Nanobody replacements against a Streptomyces helix-turn-helix protein

A histidine on one of the target's helices sat in the middle of the site, with nonpolar side chains and several acidic ones around it. The target was a helix-turn-helix domain-containing protein from Streptomyces, possibly just one domain of it, and the binder was a 123-residue nanobody (VHH).

Target sequence: MPLRTNGGAVRERRLLKGLTIAEFARHAEYSANHVSQIELGHENGGLGFLRAAAEILDCSIEDITEGVVPRRSPSEASTASASTDAA

Starting nanobody: QVQLQESGGGLVQAGGSLRLTCALSERTGILKQMGWFRQPPGKEREFVASLKLSDGTTHYTDSVKGRFTISRDNAENTLYLQMNSLKTEDTAVYYCAAALRSPGTSPSYYGYWGQGTQVTVSS

Modelled complex:
Amino acid sequence: MPLRTNGGAVRERRLLKGLTIAEFARHAEYSANHVSQIELGHENGGLGFLRAAAEILDCSIEDITEGVVPRRSPSEASTASASTDAA
Amino acid sequence: QVQLQESGGGLVQAGGSLRLTCALSERTGILKQMGWFRQPPGKEREFVASLKLSDGTTHYTDSVKGRFTISRDNAENTLYLQMNSLKTEDTAVYYCAAALRSPGTSPSYYGYWGQGTQVTVSS
Repeated sequence: MPLRTNGGAVRERRLLKGLTIAEFARHAEYSANHVSQIELGHENGGLGFLRAAAEILDCSIEDITEGVVPRRSPSEASTASASTDAA
Repeated sequence: QVQLQESGGGLVQAGGSLRLTCALSERTGILKQMGWFRQPPGKEREFVASLKLSDGTTHYTDSVKGRFTISRDNAENTLYLQMNSLKTEDTAVYYCAAALRSPGTSPSYYGYWGQGTQVTVSS
């Protein structure tokens, strides 16, 4: 199975950097339409896209791929740590 | 949006010096590399110099090594090209460029460009 791009994560990180799709696509060497389709989940970005995107967005490839265990939020980590295994 | 504006071009005699300035419209920490390109009359745009913003690494095309210096003023969001010992073959429109990646010498990776400033070196 090839890596599957998390289009929502790409979009969120791009917006946090203040980048338009056009700016991002130009530097990633993809068309704006192709980036839009990847962000919507209609197309998968390949490893080349993931490497370019991770560099532009200052993140790891892991941060923008699906199937990676999500990082717990601080409040979720607090509540989860209160549980004990009854065995 | 990042916008670039060159200044400092003009007419100069061979052997003279010019300093080109590239002002960014706003400071942005997202840029990875900046550079200077030039387009001689009737020729394609060619690489001149680059500066990697993370560590200050510079690269120069062979024809300008030892004569041109690329530098940056972090406090003023400004890139410079100091051009010494100018030759008539340095005549070109000079462009400032910036990239969100660390490209080599390829202009295709630079997504932000200025309008260019004319440098003319007379004999």

All structures and binding outcomes here were computed from models of the interface, and none was measured. Numbering runs sequentially along each chain and follows no antibody scheme.

That histidine was H27. The site also included the target's helical residues E23, R26, A52, E55 and I56 and its loop residues L19, E29 and D58. The starting binder engaged them mainly through CDR3, joined by K32 of CDR1. Each candidate was built on the best design so far, called the reference, and compared with it.

1. Computed for A99S: tighter binding to the target. This CDR3 position only grazed the target's H27, as alanine or as serine. Elsewhere, binder K32 gained a hydrogen bond to the backbone of target E55. The added hydroxyl may have adjusted how the loops sat, though the local contacts did not explain the gain. The candidate became the reference.

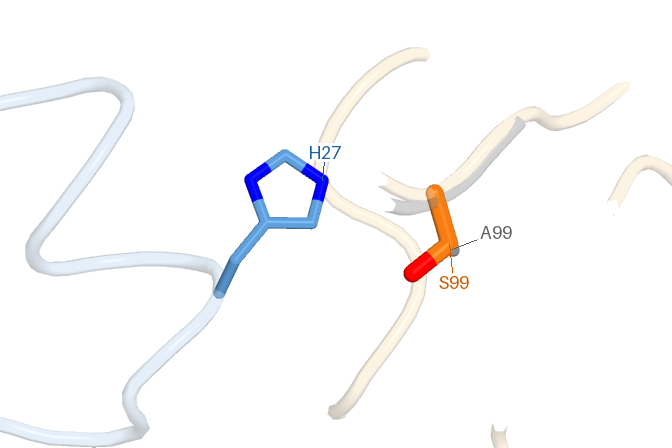
A99S beside target H27, with the old side chain in gray, the new one in orange and the target's residues in blue. Each close-up shows one of several predicted models, with close polar atoms joined by dashes; a bond that most other predictions lack is treated as absent in the text.

2. In the L100N variant, the predicted interaction was greatly weakened. Binder L100, in CDR3, had rested against target L19, H27 and I56, while its backbone hydrogen-bonded to H27. With asparagine, the binder could not be placed reliably. A polar amide was probably a poor substitute for leucine on this largely nonpolar patch.

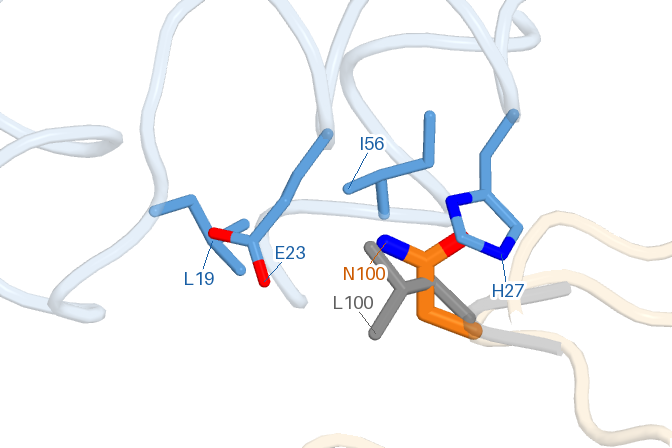
L100N laid onto the reference pose, with target L19, E23, H27 and I56.

3. The binder with I30R+S108G was predicted to be a far weaker hit than the reference. Binder I30, in CDR1, had brushed target K17 and L19, and S108, in CDR3, had brushed R26 and E29. No dependable complex emerged. Arginine near K17 could have been repelled, or glycine could have loosened CDR3, but these light contacts did not settle the cause.

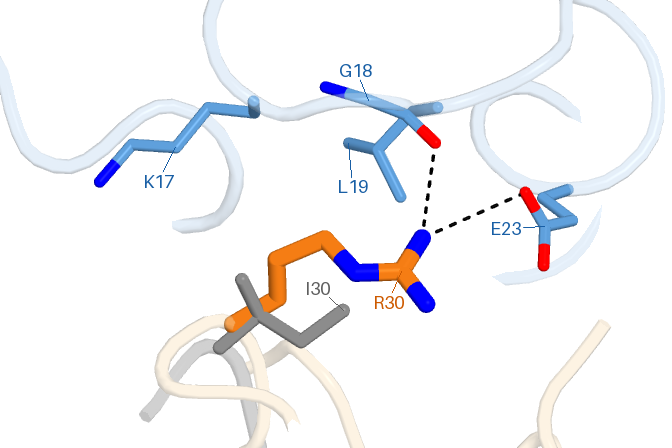
I30R near target K17, G18, L19 and E23.

4. Next came S102I+Y112H, which badly hurt predicted binding. In CDR3, the backbone of S102 had hydrogen-bonded to target E55, while Y112 had lain against E23 and H27 and hydrogen-bonded to E23. The candidate's placement was uncertain. Histidine offers a smaller ring and shorter reach than tyrosine, but its effect could not be separated from the isoleucine's.

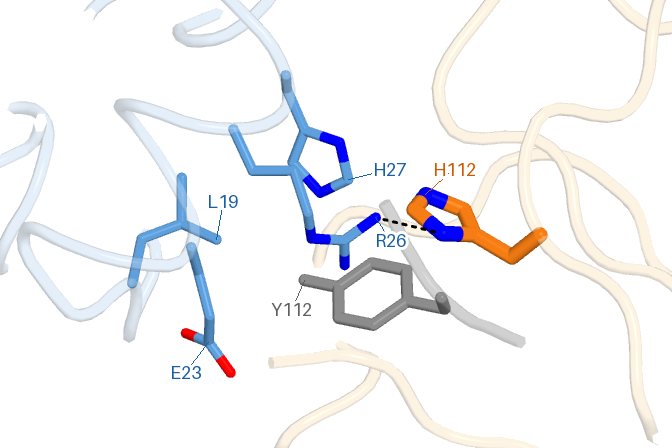
Y112H with target L19, E23, R26 and H27.

5. With L100V+Y112K, the binder was expected to engage the target much less readily. Both original residues had leaned on target H27, and the model found no trustworthy arrangement without them. Valine is nonpolar but shorter than leucine, and lysine has no aromatic face, so either could have spoiled the fit around the histidine.

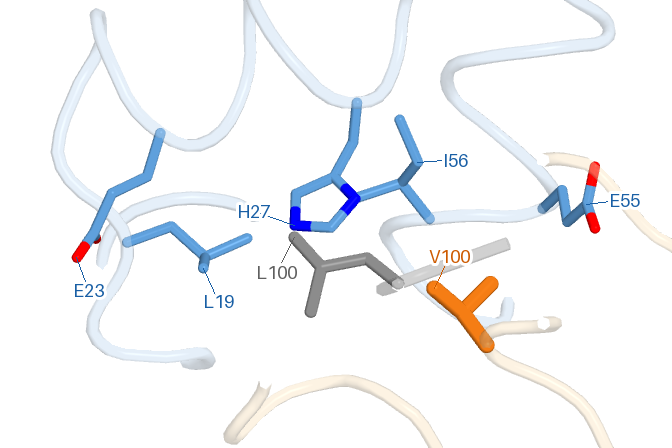
L100V with target L19, E23, H27, E55 and I56.

6. Computed for L100S: much weaker binding to the target. The binder no longer had a well-defined position. Serine is small and polar, and presumably could not fill the space leucine had occupied among target L19, H27 and I56. As with asparagine, this replacement alone was enough to cause the loss.

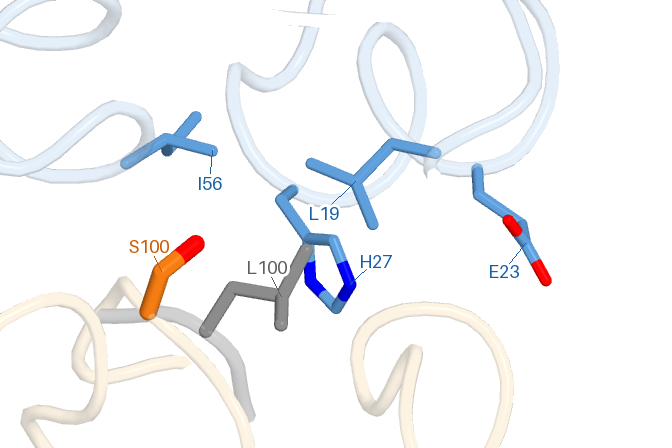
L100S with target L19, E23, H27 and I56.

7. In the S99K+G111K variant, the modelled interaction was severely weakened. Binder S99 had only skimmed target H27, whereas the backbone of G111, also in CDR3, had hydrogen-bonded to R26 and H27. No reliable pose was found. A lysine in place of glycine might have crowded that close approach and brought positive charge near R26, although S99K could also have contributed.

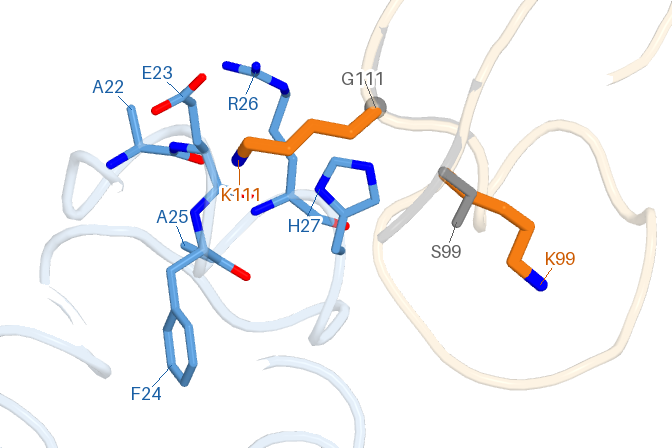
S99K+G111K laid onto the reference pose, with the target stretch from A22 to H27.

8. The binder with S102E+Y112E was a weaker predicted hit than the reference. Binder E102 kept the backbone hydrogen bond to target E55. E112 formed a salt bridge with target R26 and a hydrogen bond to H27, but it gave up tyrosine's packing and put negative charge beside E23. Binder R101 also lost its packing against H27. The new polar contacts apparently did not make up for these costs.

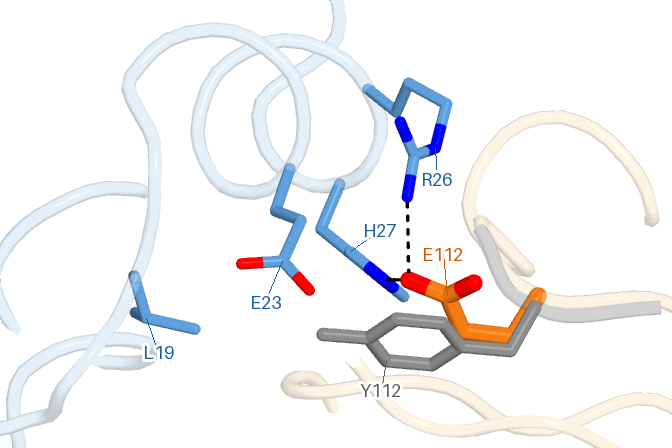
Y112E among target L19, E23, R26 and H27.

9. K32F came next, and it sharply reduced predicted binding. In CDR1, K32 had formed a salt bridge with target D58 and a hydrogen bond to the backbone of E55. Phenylalanine's side chain can make neither, and the complex could not be modelled with confidence. This lone replacement suggested that the acidic edge of the site needed a positive partner.

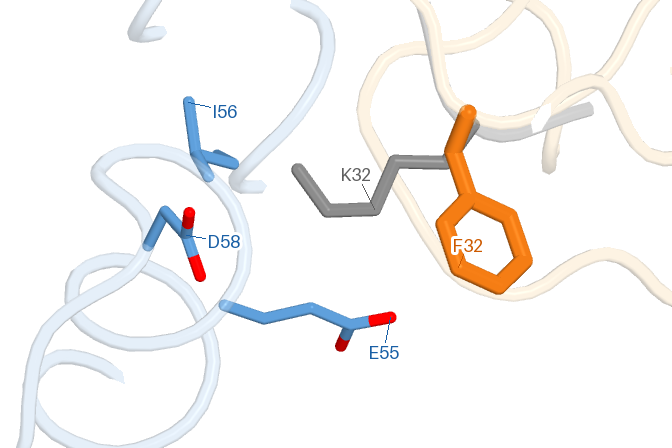
K32F near target E55, I56 and D58.

10. With A98R+R101K, the binder was predicted to bind far less readily. In CDR3, A98 had made only glancing contact with target H27. R101 had lain against H27, A52, E55 and I56, with a salt bridge to E55 and a hydrogen bond to the H27 backbone. The candidate gave no convincing pose. Lysine keeps the charge but lacks arginine's broad, flat end, and a bulky residue at 98 may have been disruptive in itself.

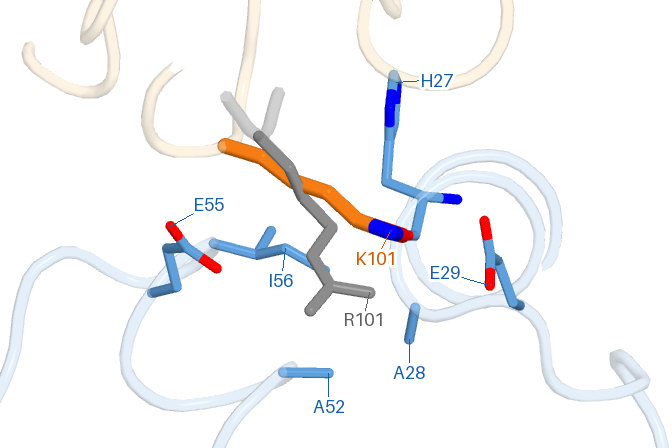
R101K with target H27, A28, E29, A52, E55 and I56.

11. Computed for S102G+G111N: much weaker binding. Both binder positions had bonded through their backbones, 102 to target E55 and 111 to R26 and H27, and the new binding geometry was unresolved. Glycine adds flexibility where it is introduced and restricts the chain where it is removed, so either replacement might have disturbed the loop shape behind those bonds.

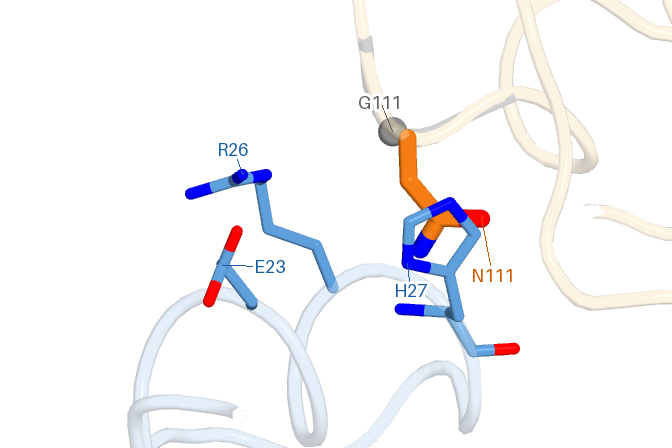
G111N laid onto the reference pose, with target E23, R26 and H27.

12. In the L100Q variant, the predicted interaction was greatly weakened, with no reliable placement of the binder. Glutamine has more reach than asparagine or serine, yet it fared similarly. This suggested that length alone was not enough and that target L19, H27 and I56 preferred a nonpolar neighbor.

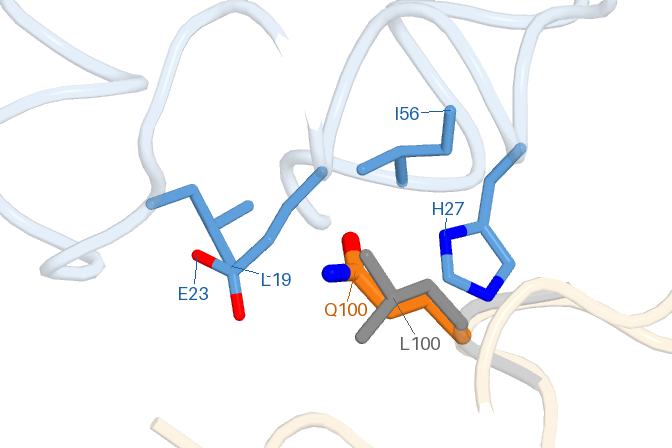
L100Q laid onto the reference pose, with target L19, E23, H27 and I56.

13. The binder with S102Y+Y112W was a weaker hit than the reference in the predictions. Binder Y102 retained the backbone bond to target E55 and added packing against it. W112 still lay against E23 and H27 but lacked tyrosine's hydrogen bond to E23. That missing bond was a plausible cost, though the extra bulk at either position could also have mattered.

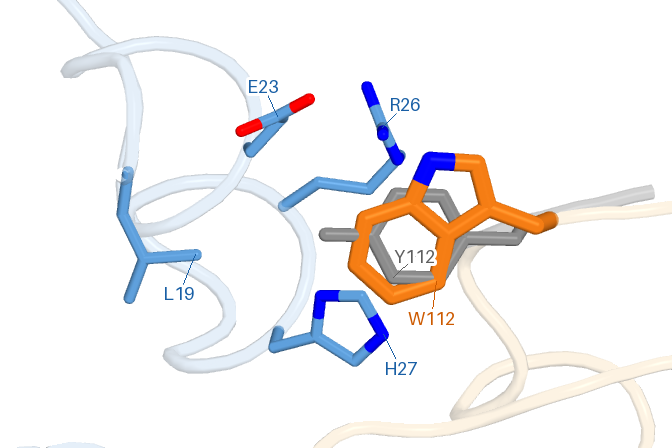
Y112W with target L19, E23, R26 and H27.

14. The next candidate, L100Q+R101W, hurt predicted binding severely. It removed both the leucine beside target L19 and I56 and the arginine paired with E55, and no credible complex resulted. Since L100Q had already caused a large loss alone, this said little about tryptophan at 101.

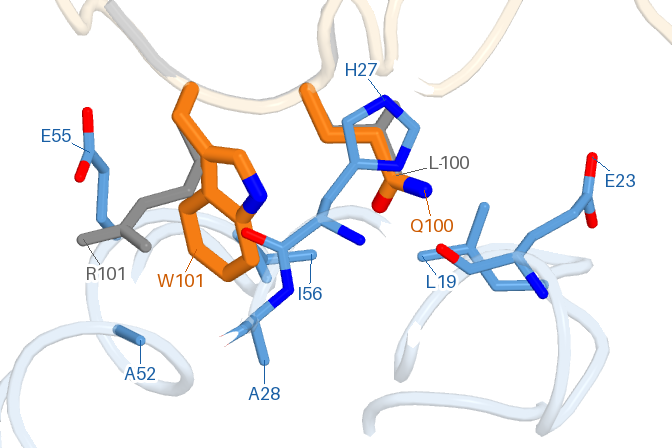
L100Q+R101W laid onto the reference pose, with target residues including L19, H27, A52, E55 and I56.

15. With S106R+Y109R, the binder was expected to bind the target more readily. In the reference's CDR3, S106 had made no lasting contact and Y109 had rested against target E29. Each arginine formed a salt bridge with E29, R109 kept the packing, and binder S108 gained a hydrogen bond to the same glutamate. Positive charge appeared to suit this acidic loop residue, though neither replacement was tried alone. The pair was carried forward in the new reference.

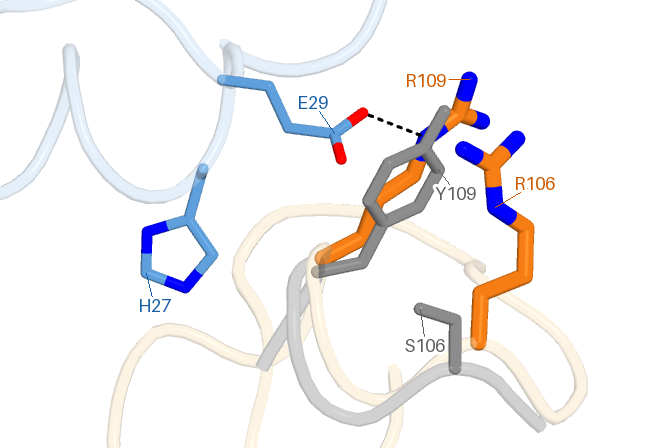
S106R+Y109R with target H27 and E29.

16. Computed for L100M+Y112F: much weaker binding to the target. Binder M100 reproduced leucine's contacts, and F112 stayed against target E23 and H27 but had no hydroxyl to bond with E23. Binder Q1 lost its packing against E23, while R101 gained a salt bridge with E29. The lost hydrogen bond and methionine's greater flexibility were possible causes, but the contacts did not account for so large a drop.

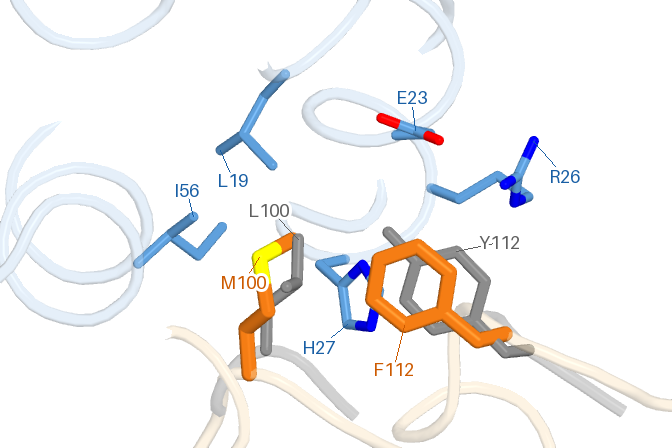
L100M+Y112F with target L19, E23, R26, H27 and I56.

17. In the Q33L+P103S variant, the predicted interaction was strengthened. Position 33, in CDR1, made no persistent target contact before or after. In CDR3, S103 lightly touched target E55, which proline had not. Binder S102 gained a further hydrogen bond to E55, while packing was lost between Q1 and target E23 and between R109 and target E29. Removing proline may have let the loop settle toward E55, but Q33L could have acted indirectly too. Both replacements entered the reference.

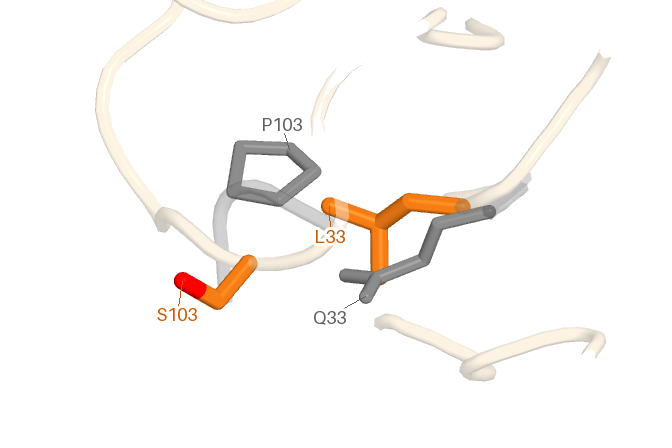
Q33L+P103S, with no target residue close enough to be drawn.

18. The binder with S99P+Y110M was predicted to be a far weaker hit than the reference. Both CDR3 residues had only grazed target H27, yet the candidate could not be positioned with any certainty. Proline constrains the backbone right beside L100, and Y110 may have supported the loop's fold, but the contacts themselves offered no explanation.

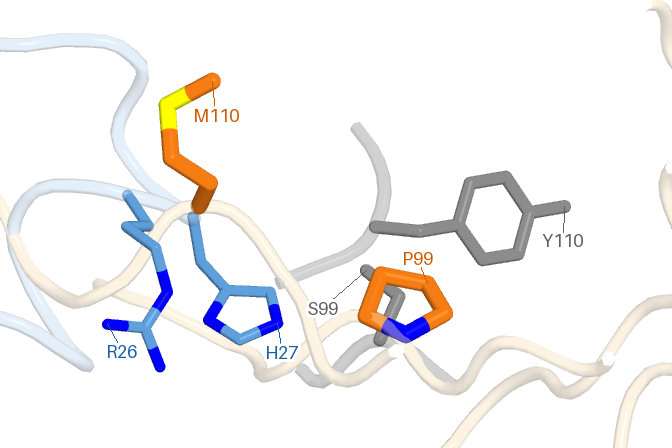
S99P+Y110M laid onto the reference pose, with target R26 and H27.

The best design overall was candidate 17, carrying Q33L+A99S+P103S+S106R+Y109R. It was predicted to bind far better than the starting nanobody, and its interface was modelled with confidence. In that model the binder's unchanged R27, in CDR1, also formed a salt bridge with target E23 and a hydrogen bond to the backbone of G18.

Final nanobody: QVQLQESGGGLVQAGGSLRLTCALSERTGILKLMGWFRQPPGKEREFVASLKLSDGTTHYTDSVKGRFTISRDNAENTLYLQMNSLKTEDTAVYYCAASLRSSGTRPSRYGYWGQGTQVTVSS

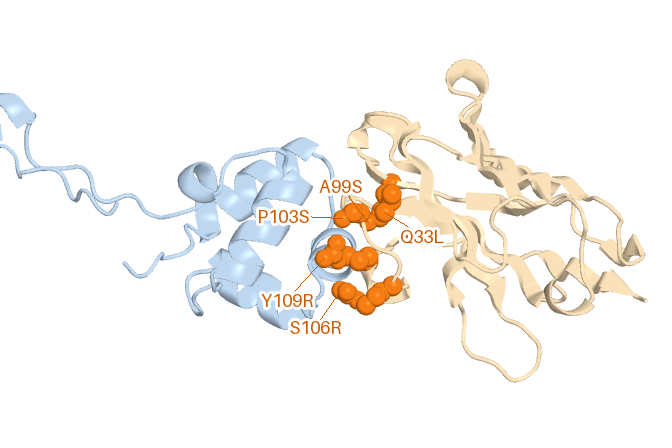
The whole final complex, with the target in pale blue, the binder in pale orange and the side chains that differ from the start as orange spheres.

For this target, the predictions favored a close CDR3 fit around H27, with positive side chains meeting the surrounding acids. The clearest preferences were leucine at binder 100, against target L19, H27 and I56, and lysine at 32, facing D58. Polar residues at 100 and phenylalanine at 32 each caused large predicted losses on their own. Serine was favored over alanine at 99.

On evidence from paired replacements, the predictions also favored keeping R101 against target E55, S102 bonded to E55, G111 with its backbone close to R26 and H27, and Y112 offering both a ring to H27 and a hydroxyl to E23. They favored adding arginines at 106 and 109 toward E29, and L33 together with S103. The changes to avoid, though none was isolated, were an acid at 112 beside E23, a side chain at 111, long charged residues at 98 or 99, proline at 99, and even mild substitutions of L100 and Y112 together.